The target is a DUF4259 domain-containing protein from Actinomycetes.

Target sequence: MNTPMEATRSAVAQVWQGVLDGTISRDEAHRWAAPWVEGDSGVEDPMTNSGLQHLHGFDLVWVDDARTTVRHGGGGLPAHTRTDVQQAFAAWRTACDSYDADPAGYLRRVKAAALAALSEESR

Starting nanobody, numbered sequentially along the chain: QVQLQESGGGLVQAGGSLRLSCAASEHTLRLFIMGWFRQAPGKEREFVAAIFWNIDAKYYADSVKGRFTISRDNAKRTQYLQMSSLKPEDTAVYYCAATRRAGNLKDESGYKYWGQGTQVTVSS

Computed backbone of the complex, before any changes:
């Protein structure tokens, strides 16, 4: 299966669907995303960057029972179940729609949610 | 190191609260793990907390569990550390750290990028 040469929203969605369908391995998705995730800049679209970060991490495995250490690929307990990958895909699609409808509003809501999480965990 | 910037440190009385922030520059980072370490005078730097990008996983040192909370703004590459019920023994320089690679999350050798540190002083 060919992976896309460019990092666009459609390319991210295609690779993500391939992981879910079993036509693209998690290792392949990691390698495909790595140039943009590990490089100095990535791409202009924040939602494409978000998707690339997800794909870059789906190959992570826990290497210890206490789940304090992860490794890309290899043996170990996957950090993401298939359900996690599917749910993250649905959430990412929703985030894309929210961002496109009101980019500044979306970014404000994400920051507000991060700050709110600090208060909720303190309860 | 060069492209992480902490803020929010300061002086606070025991029992008080502070919120630290760590921002990563756009040019440096598509990070999947961000964390906090601290170093008190005369001691080695020690792990405080860490959070994954996209995994619902957060880690705390035993000495801060229940008092400190970490979160991350995924859109802006900013992480926050809420410190509550502060004690004099929390006095330290707090360092933001990050990595794009897998490693031991509780050991400083697992982190490639470091900020300059921010002083937190808790008076009794």
């Amino acid at each position: 299966m060919n992976t896309p040469m460019e990092a666009t929203r459609s390319a991210v969605a295609q690779v993500w669907q391939g992981v879910l369908d079993g036509t693209i391995s998690r290792d392949e998705a990691h390698r495909w995303a790595a140039p943009w995730v590990e490089g100095d800049s990535g791409v202009e679209d924040p939602m494409t960057n978000s998707g690339l970060q997800h794909l870059h991490g789906f190959d992570l495995v826990w290497v210890d029972d206490a789940r304090t250490t992860v490794r890309h690929g290899g043996g170990g307990l996957p950090a993401h179940t298939r359900t996690d990958v599917q749910q993250a895909f649905a959430a990412w699609r929703t985030a894309c729609d929210s961002y496109d409808a009101d980019p500044a509003g979306y970014l404000r809501r994400v920051k507000a949610a991060a700050l709110a999480a600090l208060s909720e965990e303190s309860r | 190191q060069v492209q992480l910037q902490e803020s929010g440190g300061g002086l606070v009385q025991a029992g008080g609260s502070l919120r630290l922030s760590c921002a990563a520059s756009e040019h440096t980072l598509r990070l999947f793990i961000m964390g906090w370490f601290r170093q008190a005078p005369g001691k080695e730097r020690e792990f405080v907390a860490a959070i994954f990008w996209n995994i619902d996983a957060k880690y705390y040192a035993d000495s801060v569990k229940g008092r400190f909370t970490i979160s991350r703004d995924n859109a802006k590459r900013t992480q926050y550390l809420q410190m509550s019920s502060l004690k004099p023994e929390d006095t330290a320089v707090y360092y933001c750290a990050a990595t794009r690679r897998a490693g031991n999350l509780k050991d400083e050798s697992g982190y490639k990028y470091w900020g300059q540190g921010t002083q937190v002083t808790v008076s009794s």

Every structure and binding effect here is a prediction; nothing has been measured.

## Trial 1: H27F/N104L

With H27F/N104L, predicted binding weakens sharply. Both binder residues start at the rim of the interface: H27 in CDR1 grazes the target's D40 and S41, and N104 in CDR3 grazes its T69. Those polar neighbours may be poor company for hydrophobic side chains, but the variant has no reliable pose to check. The starting design remains the running best.

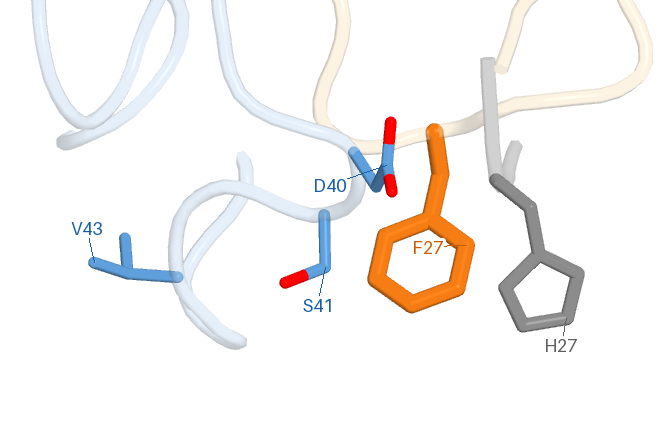
H27F is overlaid on the earlier pose near D40, S41 and V43, with the old side chain gray, the new one orange and target residues blue. Dashes in these pictures mark polar contacts in a single prediction; the text counts only contacts that most of the models share.

## Trial 2: T28P

When you put T28P into the binder, predicted affinity falls, so we keep threonine. T28 has no stable contact to lose, yet the variant cannot be placed with confidence. Proline restricts the backbone and removes its amide hydrogen, which may disturb the shape of CDR1.

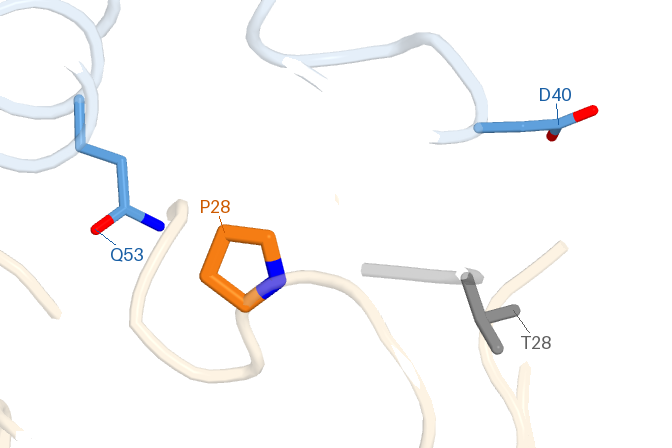
T28P is overlaid on the earlier pose, with target D40 and Q53.

## Trial 3: A102D/G103V

The A102D/G103V variant is predicted to bind about as tightly as the running best. In CDR3, A102 rests against the target's hydrophobic V70, a contact the charged aspartate gives up. Valine at 103, like glycine, only brushes target T68 to V70. Elsewhere, binder F32 trades target L60 for H56, and binder W53 loses its contact with S50 and its hydrogen bond to Q53. We keep neither mutation.

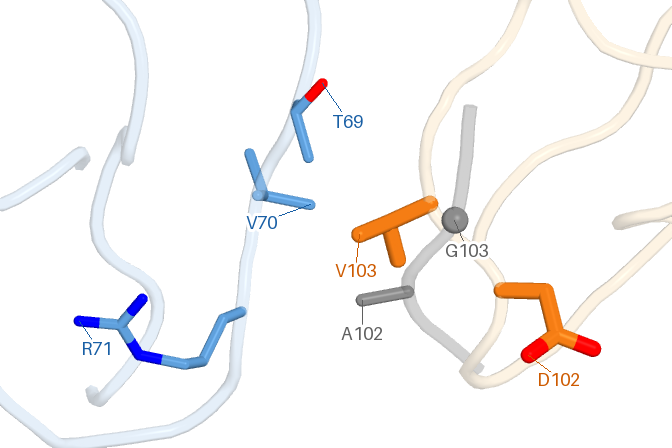
A102D/G103V appears in the new pose, old binder overlaid, beside target T69, V70 and R71.

## Trial 4: Y59L/R100Y

We build Y59L/R100Y from the running best, and it is predicted to be much the weaker binder. Y59 in CDR2 lies against target W62, R67 and T68 and hydrogen-bonds to the R67 backbone. R100 in CDR3 bonds to the backbone of target E38 and G39. Leucine lacks tyrosine's ring and hydroxyl, and tyrosine lacks arginine's charge. Either loss could matter, and there is no dependable pose to consult. We drop both.

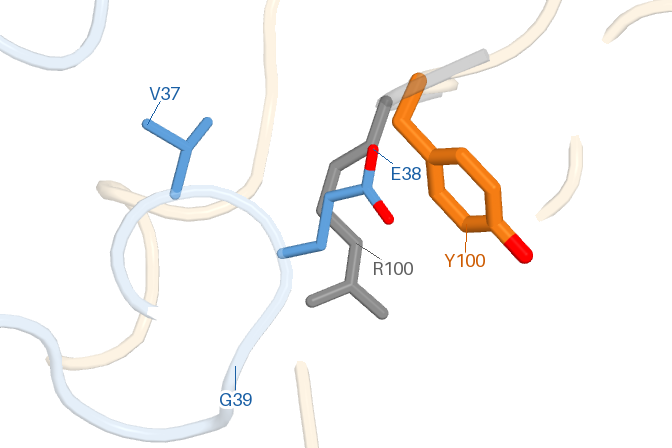
R100Y is overlaid on the earlier pose near target V37, E38 and G39.

## Trial 5: F32L/N54M

Swapped into the running best, F32L/N54M boosts predicted binding, and we carry both forward. In CDR2, N54 touches target H54, while the longer, flexible methionine reaches Q53 too. In CDR1, leucine only skims target L60, where phenylalanine sat firmly. Binder W53 lets go of target S50 and Q53, while binder R77 gains a hydrogen bond to Q53 and N104 settles against target T69. Methionine may fit this helix better, but we cannot divide the credit.

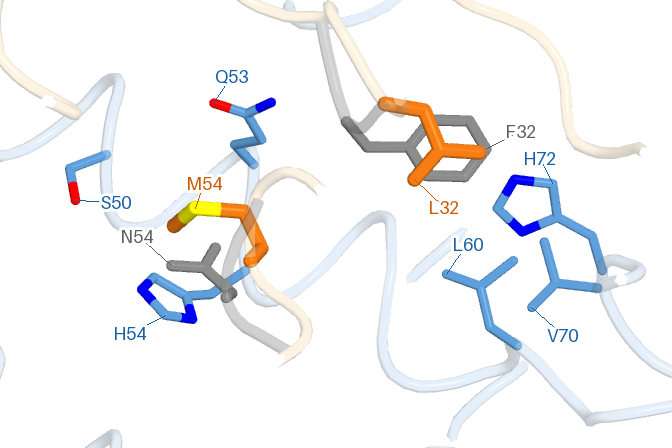
F32L/N54M is shown with target S50, Q53, H54, L60, V70 and H72.

## Trial 6: R30N

With R30N, predicted binding improves, giving us a new running best. The CDR1 arginine leans on target V37 and E38. Asparagine stays against V37 and hydrogen-bonds to its backbone, suggesting that a short amide suits this spot. Binder L31 loses its backbone bond to target Q53, but binder L29 now meets Q53, and A57 meets target W62.

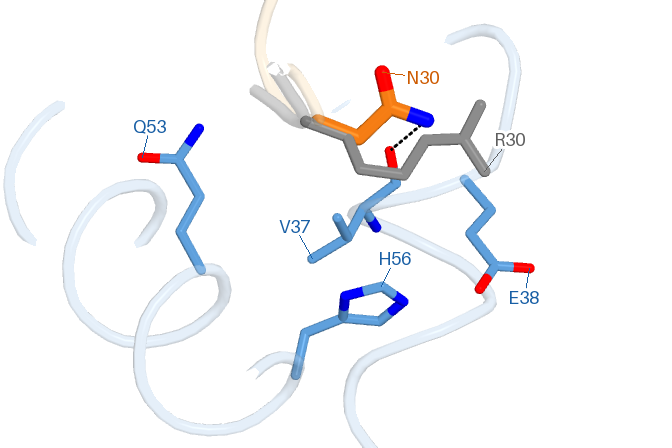
R30N is shown with target V37, E38, Q53 and H56.

## Trial 7: I55Y/Y59V

When you put I55Y/Y59V into CDR2, predicted affinity falls steeply, and we discard the pair. I55 sits against target H80, where tyrosine may be too bulky. Valine at 59 probably cannot replace a ring that reaches target W62 and R67. With no trustworthy pose, both explanations remain guesses.

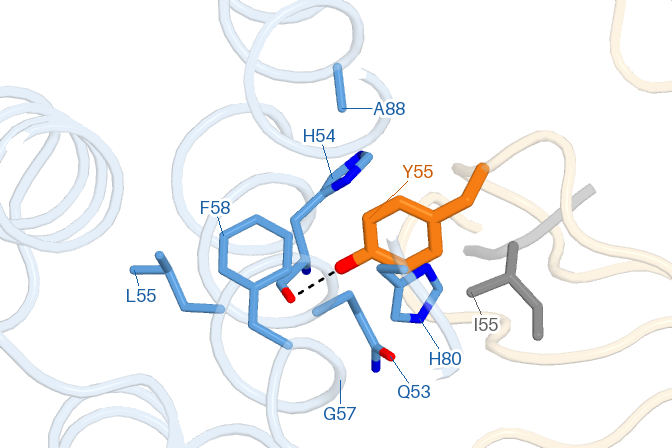
I55Y is shown with target residues including H54, F58, H80 and A88.

## Trial 8: L29A/G103L

The modelled complex with L29A/G103L is far less tight than with the running best, so we leave both behind. L29 in CDR1 touches target V37, N49 and Q53, and its backbone bonds to Q53; alanine holds none of these. G103 makes a backbone-to-backbone hydrogen bond with target V70, which leucine loses. Glycine's flexibility may permit that pairing; valine was tolerated earlier, but before the bond had formed. Binder A75, R77 and K106 also lose contacts.

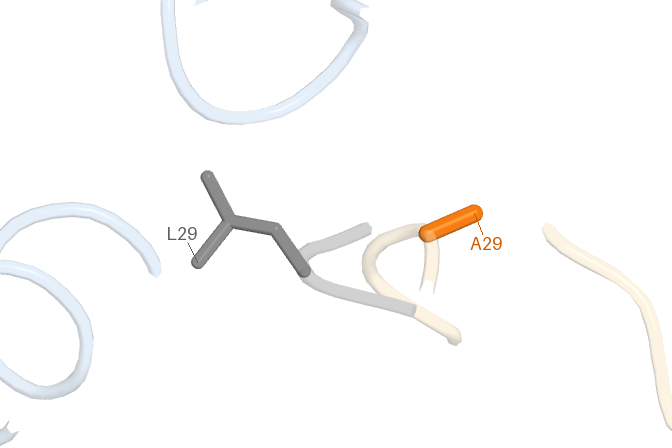
L29A appears in the new pose, old binder overlaid, with no target residue close enough to draw.

## Trial 9: T28L/N104H

Built from the running best, T28L/N104H is predicted to be the weaker binder by a wide margin. Binder T28 only grazes target Q53, and N104 only grazes T68 and T69. Such light contacts don't explain the loss, and the variant's pose is uncertain. Neither mutation stays.

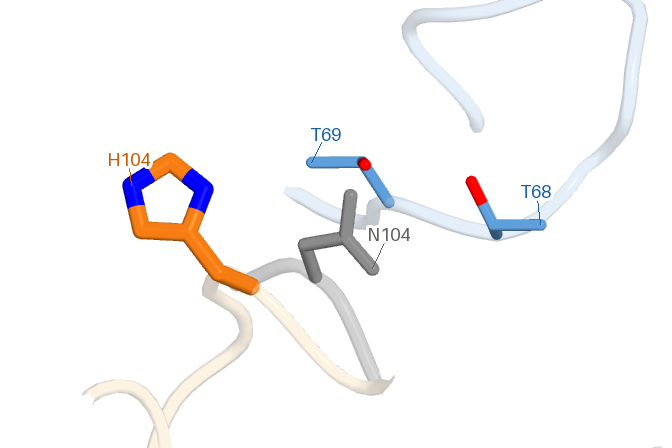
N104H is overlaid on the earlier pose beside target T68 and T69.

## Trial 10: L29N/L105Y

Swapped in, L29N/L105Y leaves predicted binding about the same, and we don't adopt it. Asparagine at 29 keeps target V37 but loses N49 and Q53, hinting that those contacts are dispensable. In CDR3, tyrosine at 105 preserves both leucine's packing and its backbone hydrogen bond with target T68. A bond between backbones can survive a change of side chain.

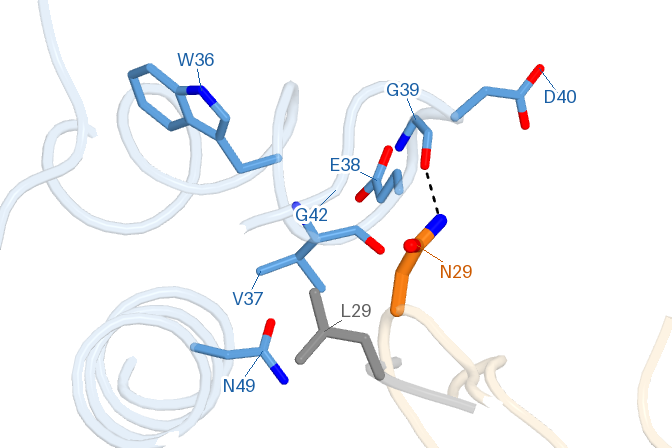
L29N is shown with target residues including W36, V37, E38 and N49.

## Trial 11: G103N/L105I

With G103N/L105I, computed binding weakens greatly, and no convincing pose emerges. Both positions pair their backbones with the target's, at V70 and T68 respectively. Replacing flexible glycine, or introducing isoleucine's branch close to the backbone, could upset that alignment. The running best stands.

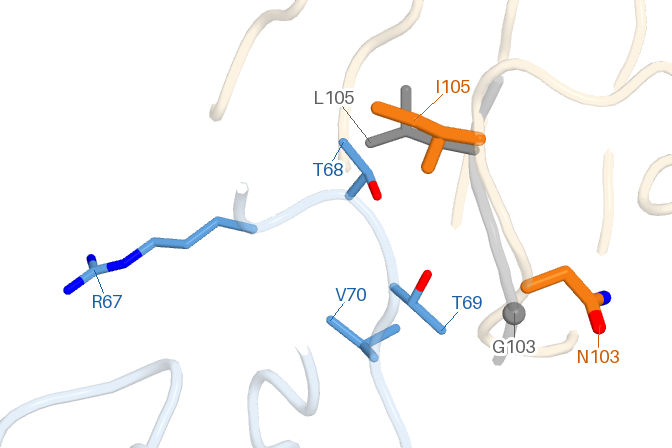
G103N/L105I is overlaid on the earlier pose along target R67 to V70.

## Trial 12: L32Y/Y59I

Put L32Y/Y59I into the binder, and expected affinity drops a long way, leaving the pose unresolved. L32 lightly touches target L60 and V70, where tyrosine's hydroxyl might be unwelcome. Isoleucine at 59 offers no ring for target W62 and no hydroxyl for R67. This echoes the losses with leucine and valine there, though each came with another mutation. We set the pair aside.

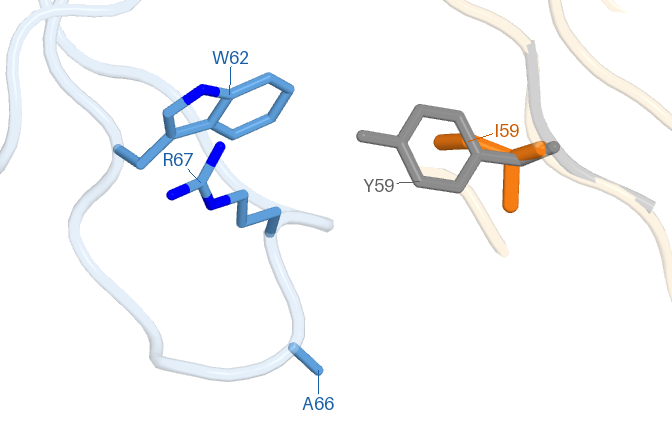
Y59I is overlaid on the earlier pose near target W62, A66 and R67.

## Trial 13: L31I/A57N

The L31I/A57N variant is predicted to bind more tightly than the running best, and takes its place. Position 31 in CDR1 has no lasting contact before or after. In CDR2, position 57 exchanges alanine's contact with target W62 for a hydrogen bond to H80, a natural partner for an amide. Binder L32 and F52 close onto target L60, and F52 also reaches A79, while binder A75, R77 and L105 give up contacts. The new bond plausibly helps, though isoleucine could contribute by reshaping its loop.

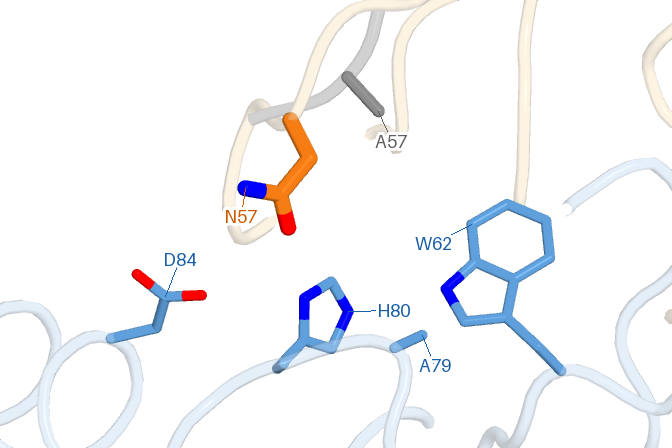
A57N is shown with target W62, A79, H80 and D84.

## Trial 14: I33L/K106R

We build I33L/K106R from the running best, and the prediction is neither clearly stronger nor weaker. Position 33 in CDR1 loses a faint touch on target V70. In CDR3, arginine rests on target T68 as lysine did, fitting for a similarly long, positive side chain. Binder N57 gains a hydrogen bond to target D84, while I55 slips off target V85. We pass on both mutations.

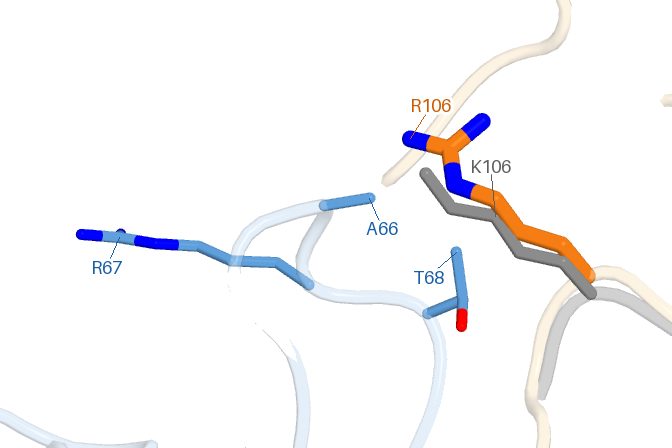
K106R is shown with target A66, R67 and T68.

## Trial 15: T28I

Swapped into the running best, T28I makes no real difference to predicted binding, so threonine stays. Neither side chain engages the target steadily, although binder N30 picks up target Q53. That tolerance suggests proline's earlier trouble lay in the backbone.

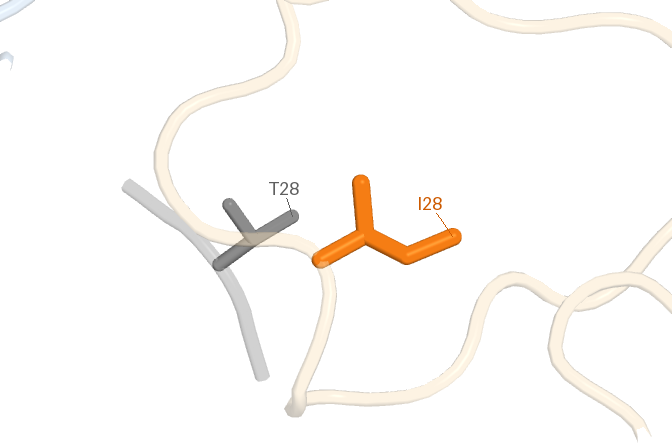
T28I is shown with no target residue near enough to draw.

## Trial 16: R100N/S109K

With R100N/S109K, predicted binding weakens, and we keep neither. These CDR3 positions make no steady target contact in the running best or the variant, yet the pose shifts. Binder F52 loses target L60, A79 and H80, while Y59 regains its bond to target R67 and L105 its packing against T68. The effect is probably indirect, perhaps through the shape of the loop.

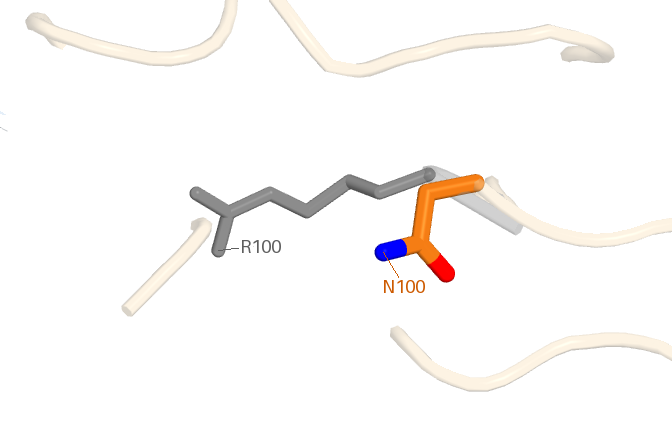
R100N is shown with no target residue within drawing range.

## What the predictions favor

The overall best comes from trial 13. It carries R30N/L31I/F32L/N54M/A57N and is predicted to bind far better than the start, with a confidently modelled interface.

Final sequence: QVQLQESGGGLVQAGGSLRLSCAASEHTLNILIMGWFRQAPGKEREFVAAIFWMIDNKYYADSVKGRFTISRDNAKRTQYLQMSSLKPEDTAVYYCAATRRAGNLKDESGYKYWGQGTQVTVSS

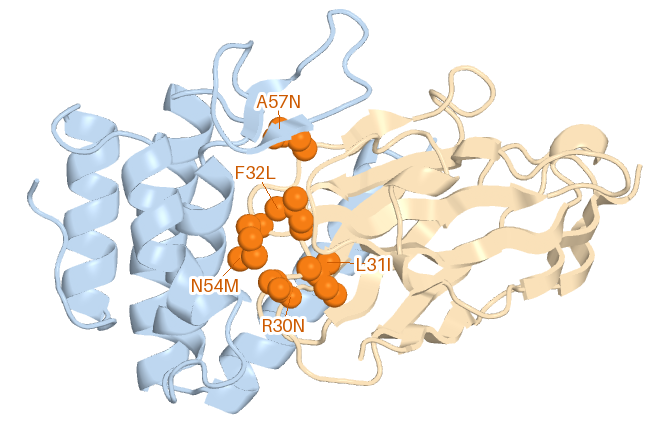
The whole final complex shows the target in pale blue, the binder in pale orange and the side chains changed from the start as orange spheres.

So what does this target want? In CDR2, the predictions favor hydrophobic and aromatic side chains: F52 against target L60, W62, V70, A79 and H80; M54 along S50, Q53 and H54; I55 among F58, H80 and V85; and Y59 on W62. They also favor short amides at binder positions 30 and 57, beside target V37 and H80. Only R30N shows its benefit in isolation, and its hydrogen bond does not persist in the final model.

In CDR3, they favor a backbone that pairs with target V70 and T68, with glycine at 103 and leucine or tyrosine at 105. The binder's framework adds R19, T69, S71, D73, Y80 and Q82 along the target helix from V110 to E121, though no trial tests them.

Finally, the predictions argue against proline at 28. More tentatively, since these mutations came in pairs, they warn against trading Y59 for an aliphatic residue, enlarging I55, replacing R100 or N104, or giving G103 a side chain once its backbone is paired.